Student: The target is an HTH araC/xylS-type domain-containing protein from Eubacteriales.

Target sequence: MVLDFADRMSRIRQGEKPTQLTISVSNYVRRHISEKISVEDIAKELFMSRPYLSAKFSHEAGMSLTDFILKQKTEEAKRLLRYSDKSAAAISSYLGFSSQSHFSRVFRKYSGKTPAEYRDKYQR

Starting minibinder: PPPPTPEEEERLREAIFRGLVALVELYEAVMARYQASSSRRRRRRYRRQLAEIIRAMARLEDAELALQ

In silico complex, binder last:
């Protein structure tokens, strides 16, 4: 990589291009979507300290790393609700949530609907 | 004290986000000065500053997690 700090900052402020950090984090989350994902595990994978990873991701991506992870899991939950008969409990467990109630709150936060409402409207 | 309203929570998250952005900029500016310096005394001072910035980032991350 040949981009310096000033160049990366300019690109982030324009809001148009993913950084190498954002790509690496996205790839990690995709590969581990069915596991509990911790910021510390990502930091180990990328050889960064946890606080610096969190701050740098927020700086470069415009959203917190925790919000990003939960948003990605919500997108996968949408697919499962549309294309399978898995229960909300099974989807919660598959995506590594600690409880179905936590999953339901997260899903509503990022989709605007409960899992049941989403399935009722969009199931194929 | 009562939990924050959704609107208060949003403002706190935004403030934490801006704080983290500023700390990254500061960290990277100090890191550049550290890397450019040949003075043992200045490099030691910069290392202390970098450690302080990392600790500040950790405090903001803890505050963000407390809002979940």
């Amino acid at each position: 990589m040949v981009l310096d700090f000033a160049d990366r900052m300019s690109r982030i402020r324009q809001g148009e291009k993913p950084t190498q950090l954002t790509i690496s984090v996205s790839n990690y989350v995709r590969r581990h979507i069915s596991e509990k994902i911790s910021v510390e595990d990502i930091a180990k994978e990328l050889f960064m300290s946890r606080p610096y990873l969190s701050a740098k991701f927020s700086h470069e991506a415009g959203m917190s790393l925790t919000d990003f992870i939960l948003k990605q899991k919500t997108e996968e939950a949408k697919r499962l609700l549309r294309y399978s008969d898995k229960s909300a409990a099974a989807i919660s467990s598959y995506l590594g949530f600690s409880s179905q109630s936590h999953f339901s709150r997260v899903f509503r936060k990022y989709s605007g609907k409960t899992p049941a409402e989403y399935r009722d409207k969009y199931q194929r | 004290p009562p939990p924050p309203t959704p609107e208060e929570e949003e403002r706190l998250r935004e403030a934490i986000f801006r704080g983290l952005v500023a700390l990254v900029e500061l960290y990277e500016a100090v890191m550049a000065r550290y890397q450019a310096s040949s003075s043992r005394r200045r490099r030691r001072r910069y290392r202390r500053q970098l450690a302080e910035i990392i600790r500040a980032m950790a405090r903001l991350e803890d505050a963000e997690l407390a809002l979940q």

All structures and binding effects here are model predictions, so experiments might show something different.

Give me a call on V24->E/E25->A in the binder's first helix: keep, cut, or indifferent?

Tutor: The starting design has no reliable pose, so neither residue has known partners. Cut; predicted binding worsens. The mutant also lacks a dependable pose, leaving no contacts to explain why.

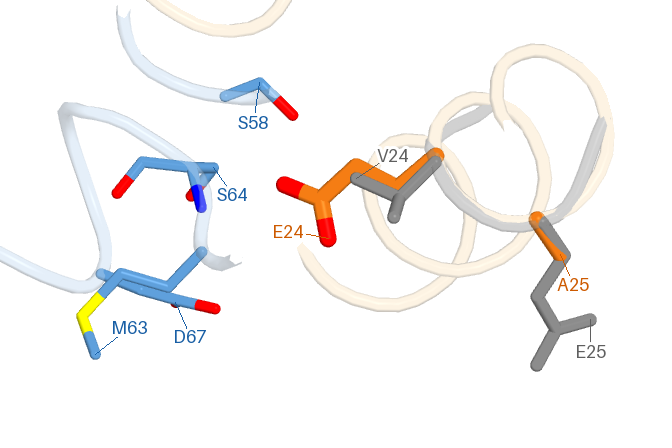
V24->E/E25->A near target S58, M63 and S64, with the old binder overlaid on the new pose, old side chains gray, new ones orange and target residues blue. In every panel, a dashed line is a polar contact in that particular model; the text goes by what most predictions agree on, which may be fewer bonds.

Student: Classify the predicted effect of V24->Q alone: affinity-enhancing, affinity-reducing, or neutral?

Tutor: Affinity-reducing, by prediction. The placement stays uncertain, though a polar side chain may suit this position poorly.

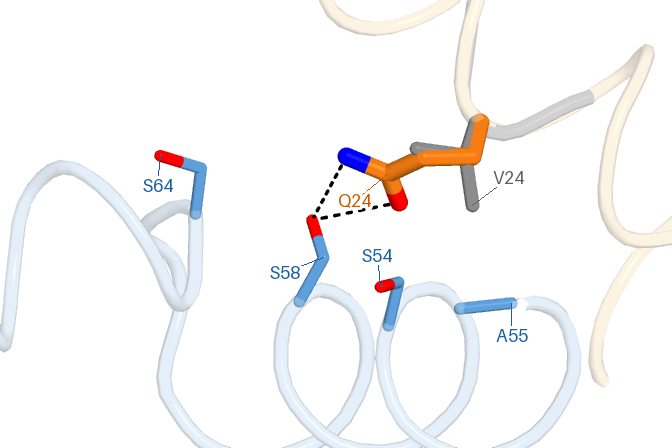
V24->Q near target S54, A55 and S58, with the old binder overlaid.

Student: Is E25->W/E28->M expected to weaken or strengthen the grip?

Tutor: It weakens the modelled grip. Trading these first-helix acids for hydrophobic residues yields no settled pose, so the cause is unclear.

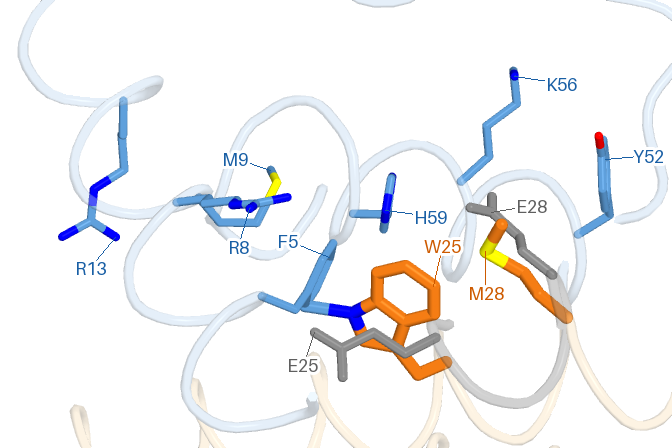
E25->W/E28->M with target Y52, K56 and H59.

Student: How would M57->F, in the second helix, change the interaction?

Tutor: It is expected to weaken it. Neither the methionine nor the ring can be placed well enough to say why.

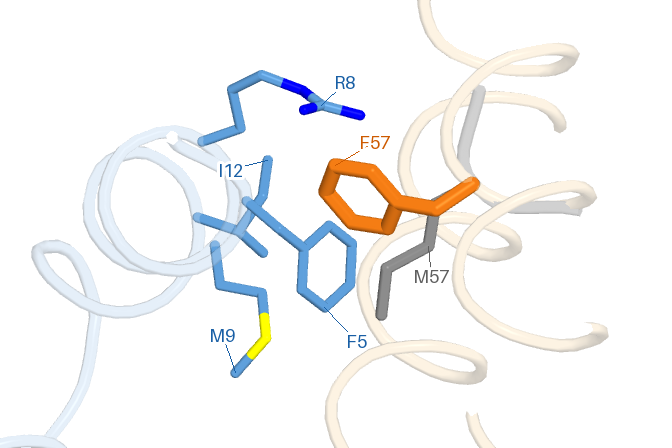
M57->F near target F5, R8 and M9, with the old binder overlaid.

Student: Is the first-helix mutant Y27->W predicted to bind more tightly than the incumbent, still our starting design?

Tutor: No; computed binding is weaker. The larger ring leaves the docking unresolved and the loss unexplained.

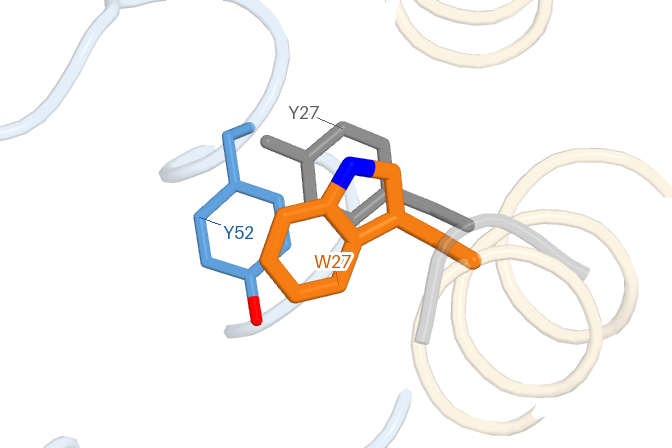
Y27->W with target Y52.

Student: Keep, cut, or indifferent on L20->M/A58->D, one mutation in each helix?

Tutor: Indifferent; predicted binding is about flat, with no trustworthy pose before or after. The starting design stays.

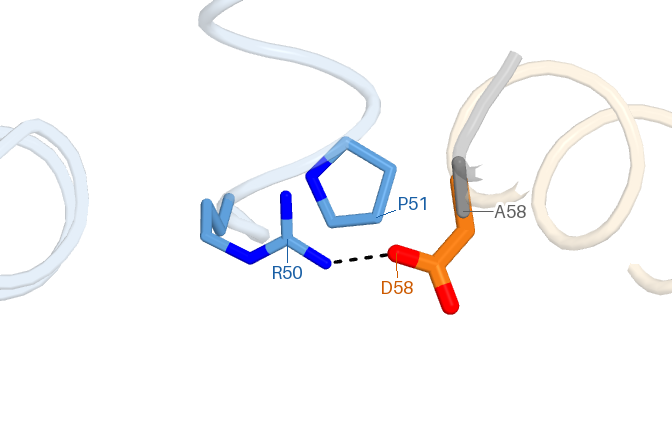
A58->D with target R50 and P51.

Student: How would you classify V24->F, in the first helix?

Tutor: The valine has no assignable contacts. The mutation is predicted to be strongly affinity-enhancing, and this mutant becomes the incumbent. A defined pose appears, with the phenylalanine against target Y52, A55, K56 and H59. Its broad nonpolar ring probably anchors the binder on this helical patch in a way that small valine and polar glutamate or glutamine cannot.

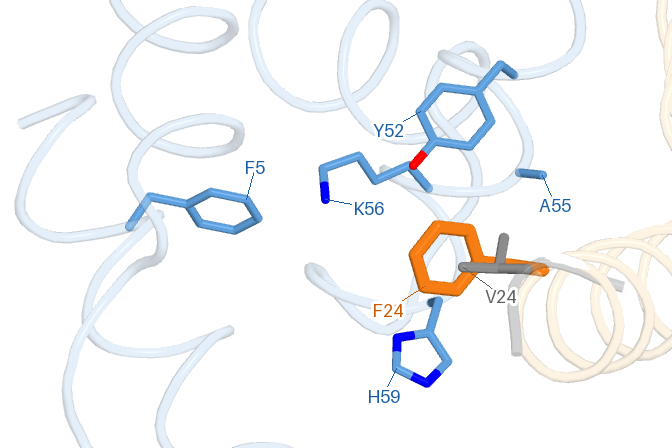
V24->F with target Y52, A55, K56 and H59.

Student: Does R13->Q/F17->Y weaken or strengthen that modelled grip?

Tutor: In the binder's first helix, R13 sits near the like-charged target K109, and F17 rests on target S58, G62 and M63. The predicted grip is essentially unchanged, so the incumbent stays. The glutamine hydrogen-bonds to target S64, while the tyrosine keeps the ring's contacts and bonds to the backbone of target G62. These bonds may merely replace ones made with water.

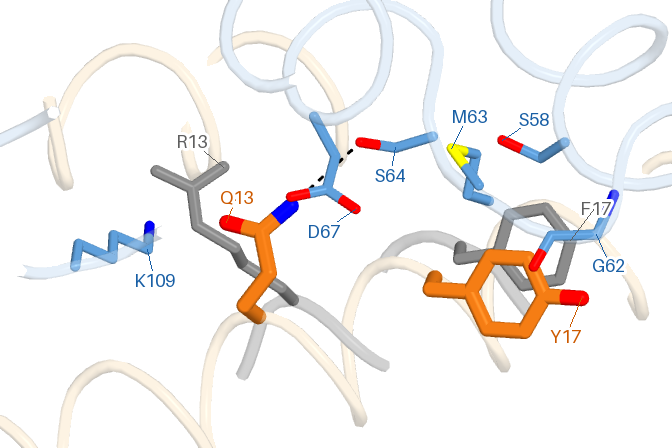
R13->Q/F17->Y with target G62, S64 and K109.

Student: How would F17->M/L20->D change the interaction?

Tutor: Binder F17 covers target S58, G62 and M63, and binder L20 touches target A55. The pair would greatly weaken modelled binding. The methionine keeps those partners and adds target S64, while the aspartate hydrogen-bonds to target S58. Elsewhere, binder V21 loses target S58, and binder D62 loses its salt bridge to target R50. Burying a charge at position 20 is a plausible cause, but neither mutation is isolated.

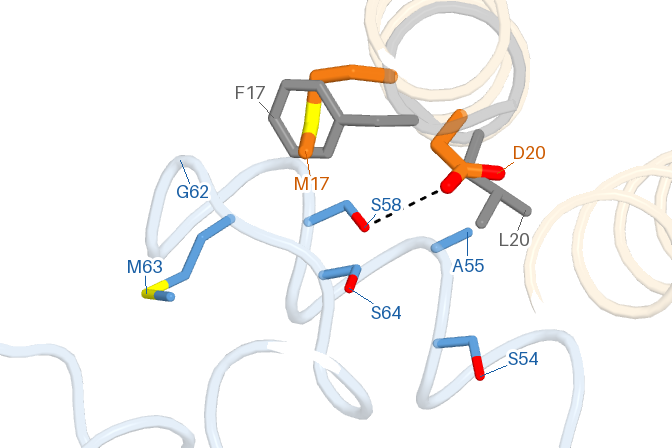
F17->M/L20->D with target A55, S58 and S64.

Student: Is E25->R/E61->L expected to bind more tightly than the incumbent?

Tutor: Binder E25 leans on and hydrogen-bonds to target H59. Binder E61, in the second helix, lies against target R50 and S54, making a salt bridge and a hydrogen bond respectively. Yes, the mutant is predicted to bind more tightly, and both mutations carry forward. The arginine still touches target H59, and the leucine meets target V39, R50 and S54. Added nonpolar contact may outweigh the lost polar bonds, though either mutation could contribute.

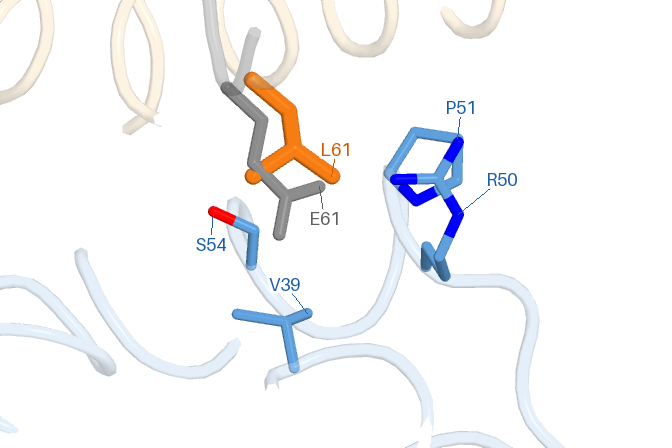
E61->L with target V39, R50 and S54.

Student: Give me a call on M57->S/Q68->E.

Tutor: Binder M57 lies across target P51 and A55, while the binder's terminal Q68 grazes target T66. Cut; predicted binding worsens sharply. The serine retains only target P51, and the glutamate brushes target H102. Losing methionine's hydrophobic bulk seems the likelier cause.

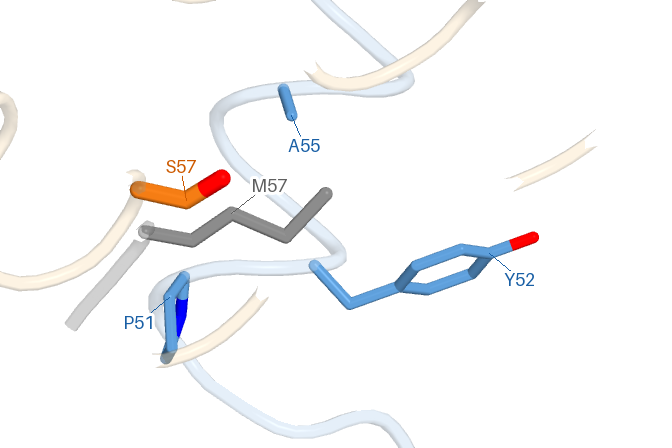
M57->S with target P51, Y52 and A55.

Student: Classify E10->R/L61->E.

Tutor: Binder E10, in the first helix, skims target K109, and binder L61 contacts target V39, R50 and S54. Affinity-reducing, as computed. The arginine finds no steady partner, and the glutamate regains its polar bonds but loses target V39. Since binder R25 remains, this supports a benefit from leucine at 61, although the change at 10 clouds the comparison.

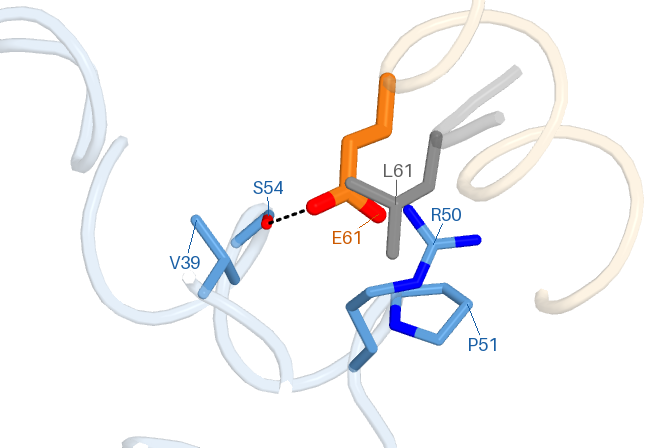
L61->E with target V39, R50 and S54.

Student: Does V21->Y loosen or tighten the modelled grip?

Tutor: This first-helix valine sits against target S58 and H59. Replacing it loosens the predicted grip. The tyrosine keeps only target H59, although binder E10 gains a salt bridge to target K109. The ring is probably too bulky to settle where valine does.

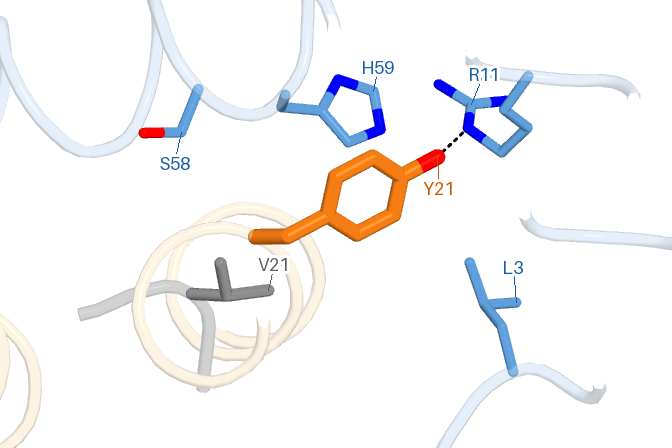
V21->Y with target S58 and H59.

Student: What would L61->I do to the interaction?

Tutor: The leucine nestles against target V39, R50 and S54. The swap is expected to weaken binding. Isoleucine trades target V39 for P51, and binder I54 loses target Y52. Like glutamate, the new side chain misses target V39, suggesting that shape matters as well as hydrophobicity.

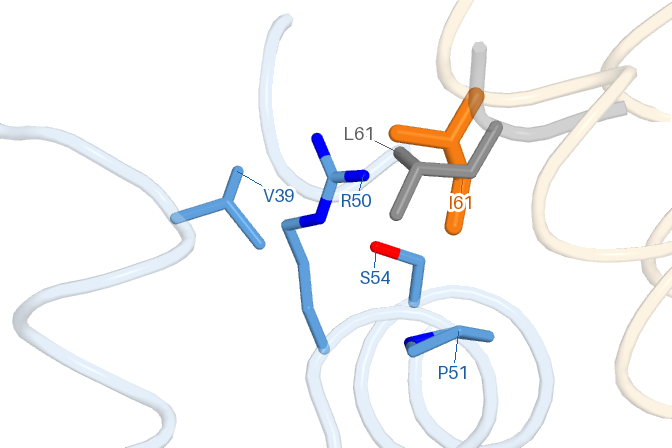
L61->I with target V39, R50, P51 and S54.

Student: Is L20->M/L61->R predicted to bind more tightly than the incumbent?

Tutor: Binder L20 meets target A55, and binder L61 meets target V39, R50 and S54. No; predicted binding is far weaker, and the pose becomes unreliable. Repulsion between the new arginine and target R50 is plausible, but no contacts confirm it, and the methionine may contribute.

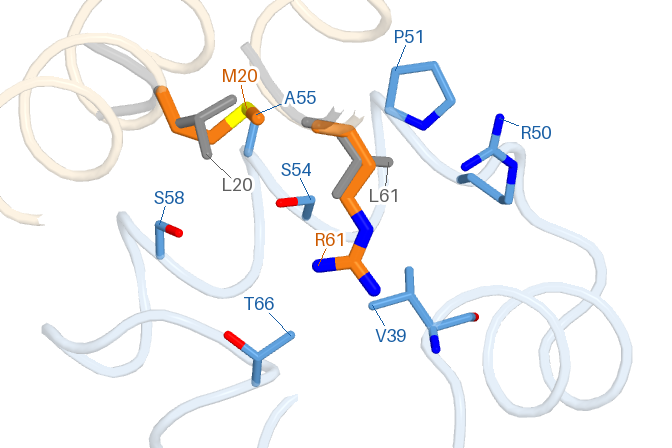
L20->M/L61->R laid onto the incumbent's pose, near target V39, R50 and A55.

Student: Keep, cut, or indifferent on E10->D/R13->Y?

Tutor: Both original residues lie near target K109, the glutamate only just touching it. Indifferent; computed binding is about flat, so neither mutation is kept. The aspartate has no stable contact, and the tyrosine grazes target K109. This edge of the interface seems to matter little.

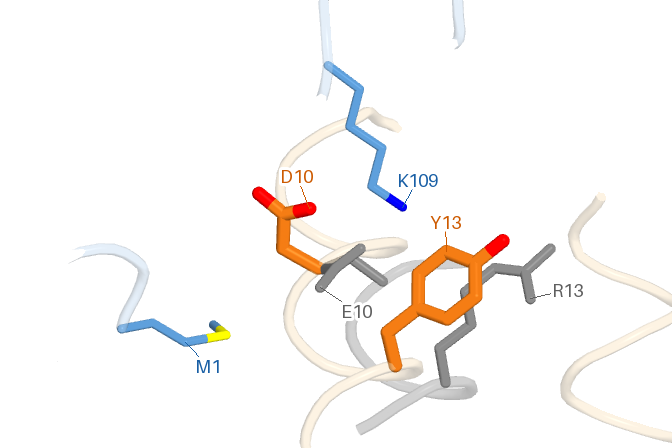
E10->D/R13->Y with target M1 and K109.

Student: Is L20->Y/V21->I expected to be affinity-enhancing, affinity-reducing, or neutral?

Tutor: Binder L20 touches target A55, and binder V21 touches target S58 and H59. Neutral, by prediction, so the incumbent stays. The tyrosine spreads over target S54, A55 and S58, and the isoleucine keeps valine's partners. Binder L61 loses target S54, so gains and losses may cancel.

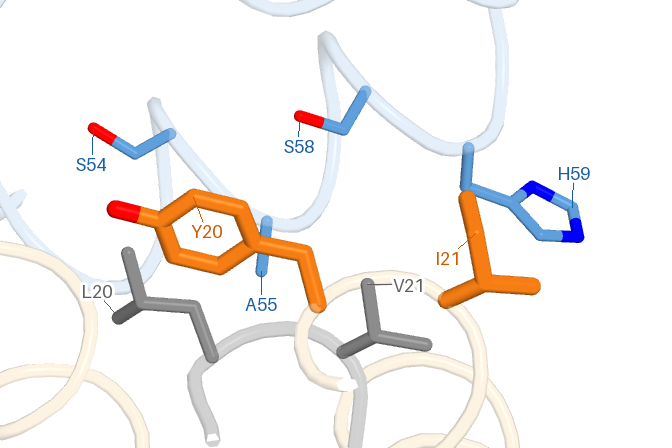
L20->Y/V21->I with target S54, A55, S58 and H59.

Student: Which design comes out best overall?

Tutor: The one carrying V24->F/E25->R/E61->L, which has a confidently modelled interface and is predicted to bind far better than the start.

Final sequence: PPPPTPEEEERLREAIFRGLVALFRLYEAVMARYQASSSRRRRRRYRRQLAEIIRAMARLLDAELALQ

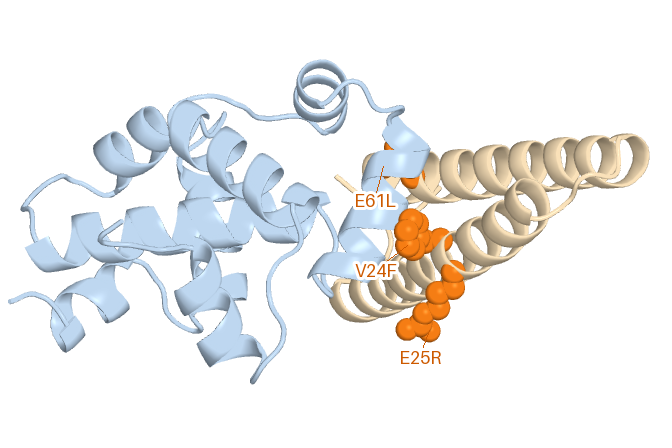
The final complex, with the target pale blue, the binder pale orange and side chains that differ from the start as orange spheres.

Student: What does this target want from a binder?

Tutor: The predictions favor well-fitted nonpolar side chains along the target helix from R50 to H59. The clearest case is phenylalanine at binder position 24, against target Y52, A55, K56 and H59. They also favor leucine at binder 61, reaching target V39, and probably methionine at binder 57, over target P51 and A55.

On the binder's first helix, the predictions favor a compact branched residue at 21, and accept leucine or tyrosine at 20 and an aromatic ring at 17, facing the target's G62 and M63 loop. Binder Y27, E28, I54 and A58 fill out the modelled interface around target P51 and Y52, binder R25 meets target H59, and binder E64 hydrogen-bonds to target S64 and T66, though their individual worth is unsettled.

The predictions disfavor polar residues at binder 24, tyrosine at 21 and isoleucine at 61. Paired mutations also argue, less directly, against aspartate at 20, serine at 57 and either charge at 61. Extra hydrogen bonds or salt bridges bring no evident predicted gain here, so they look a poor trade for close packing.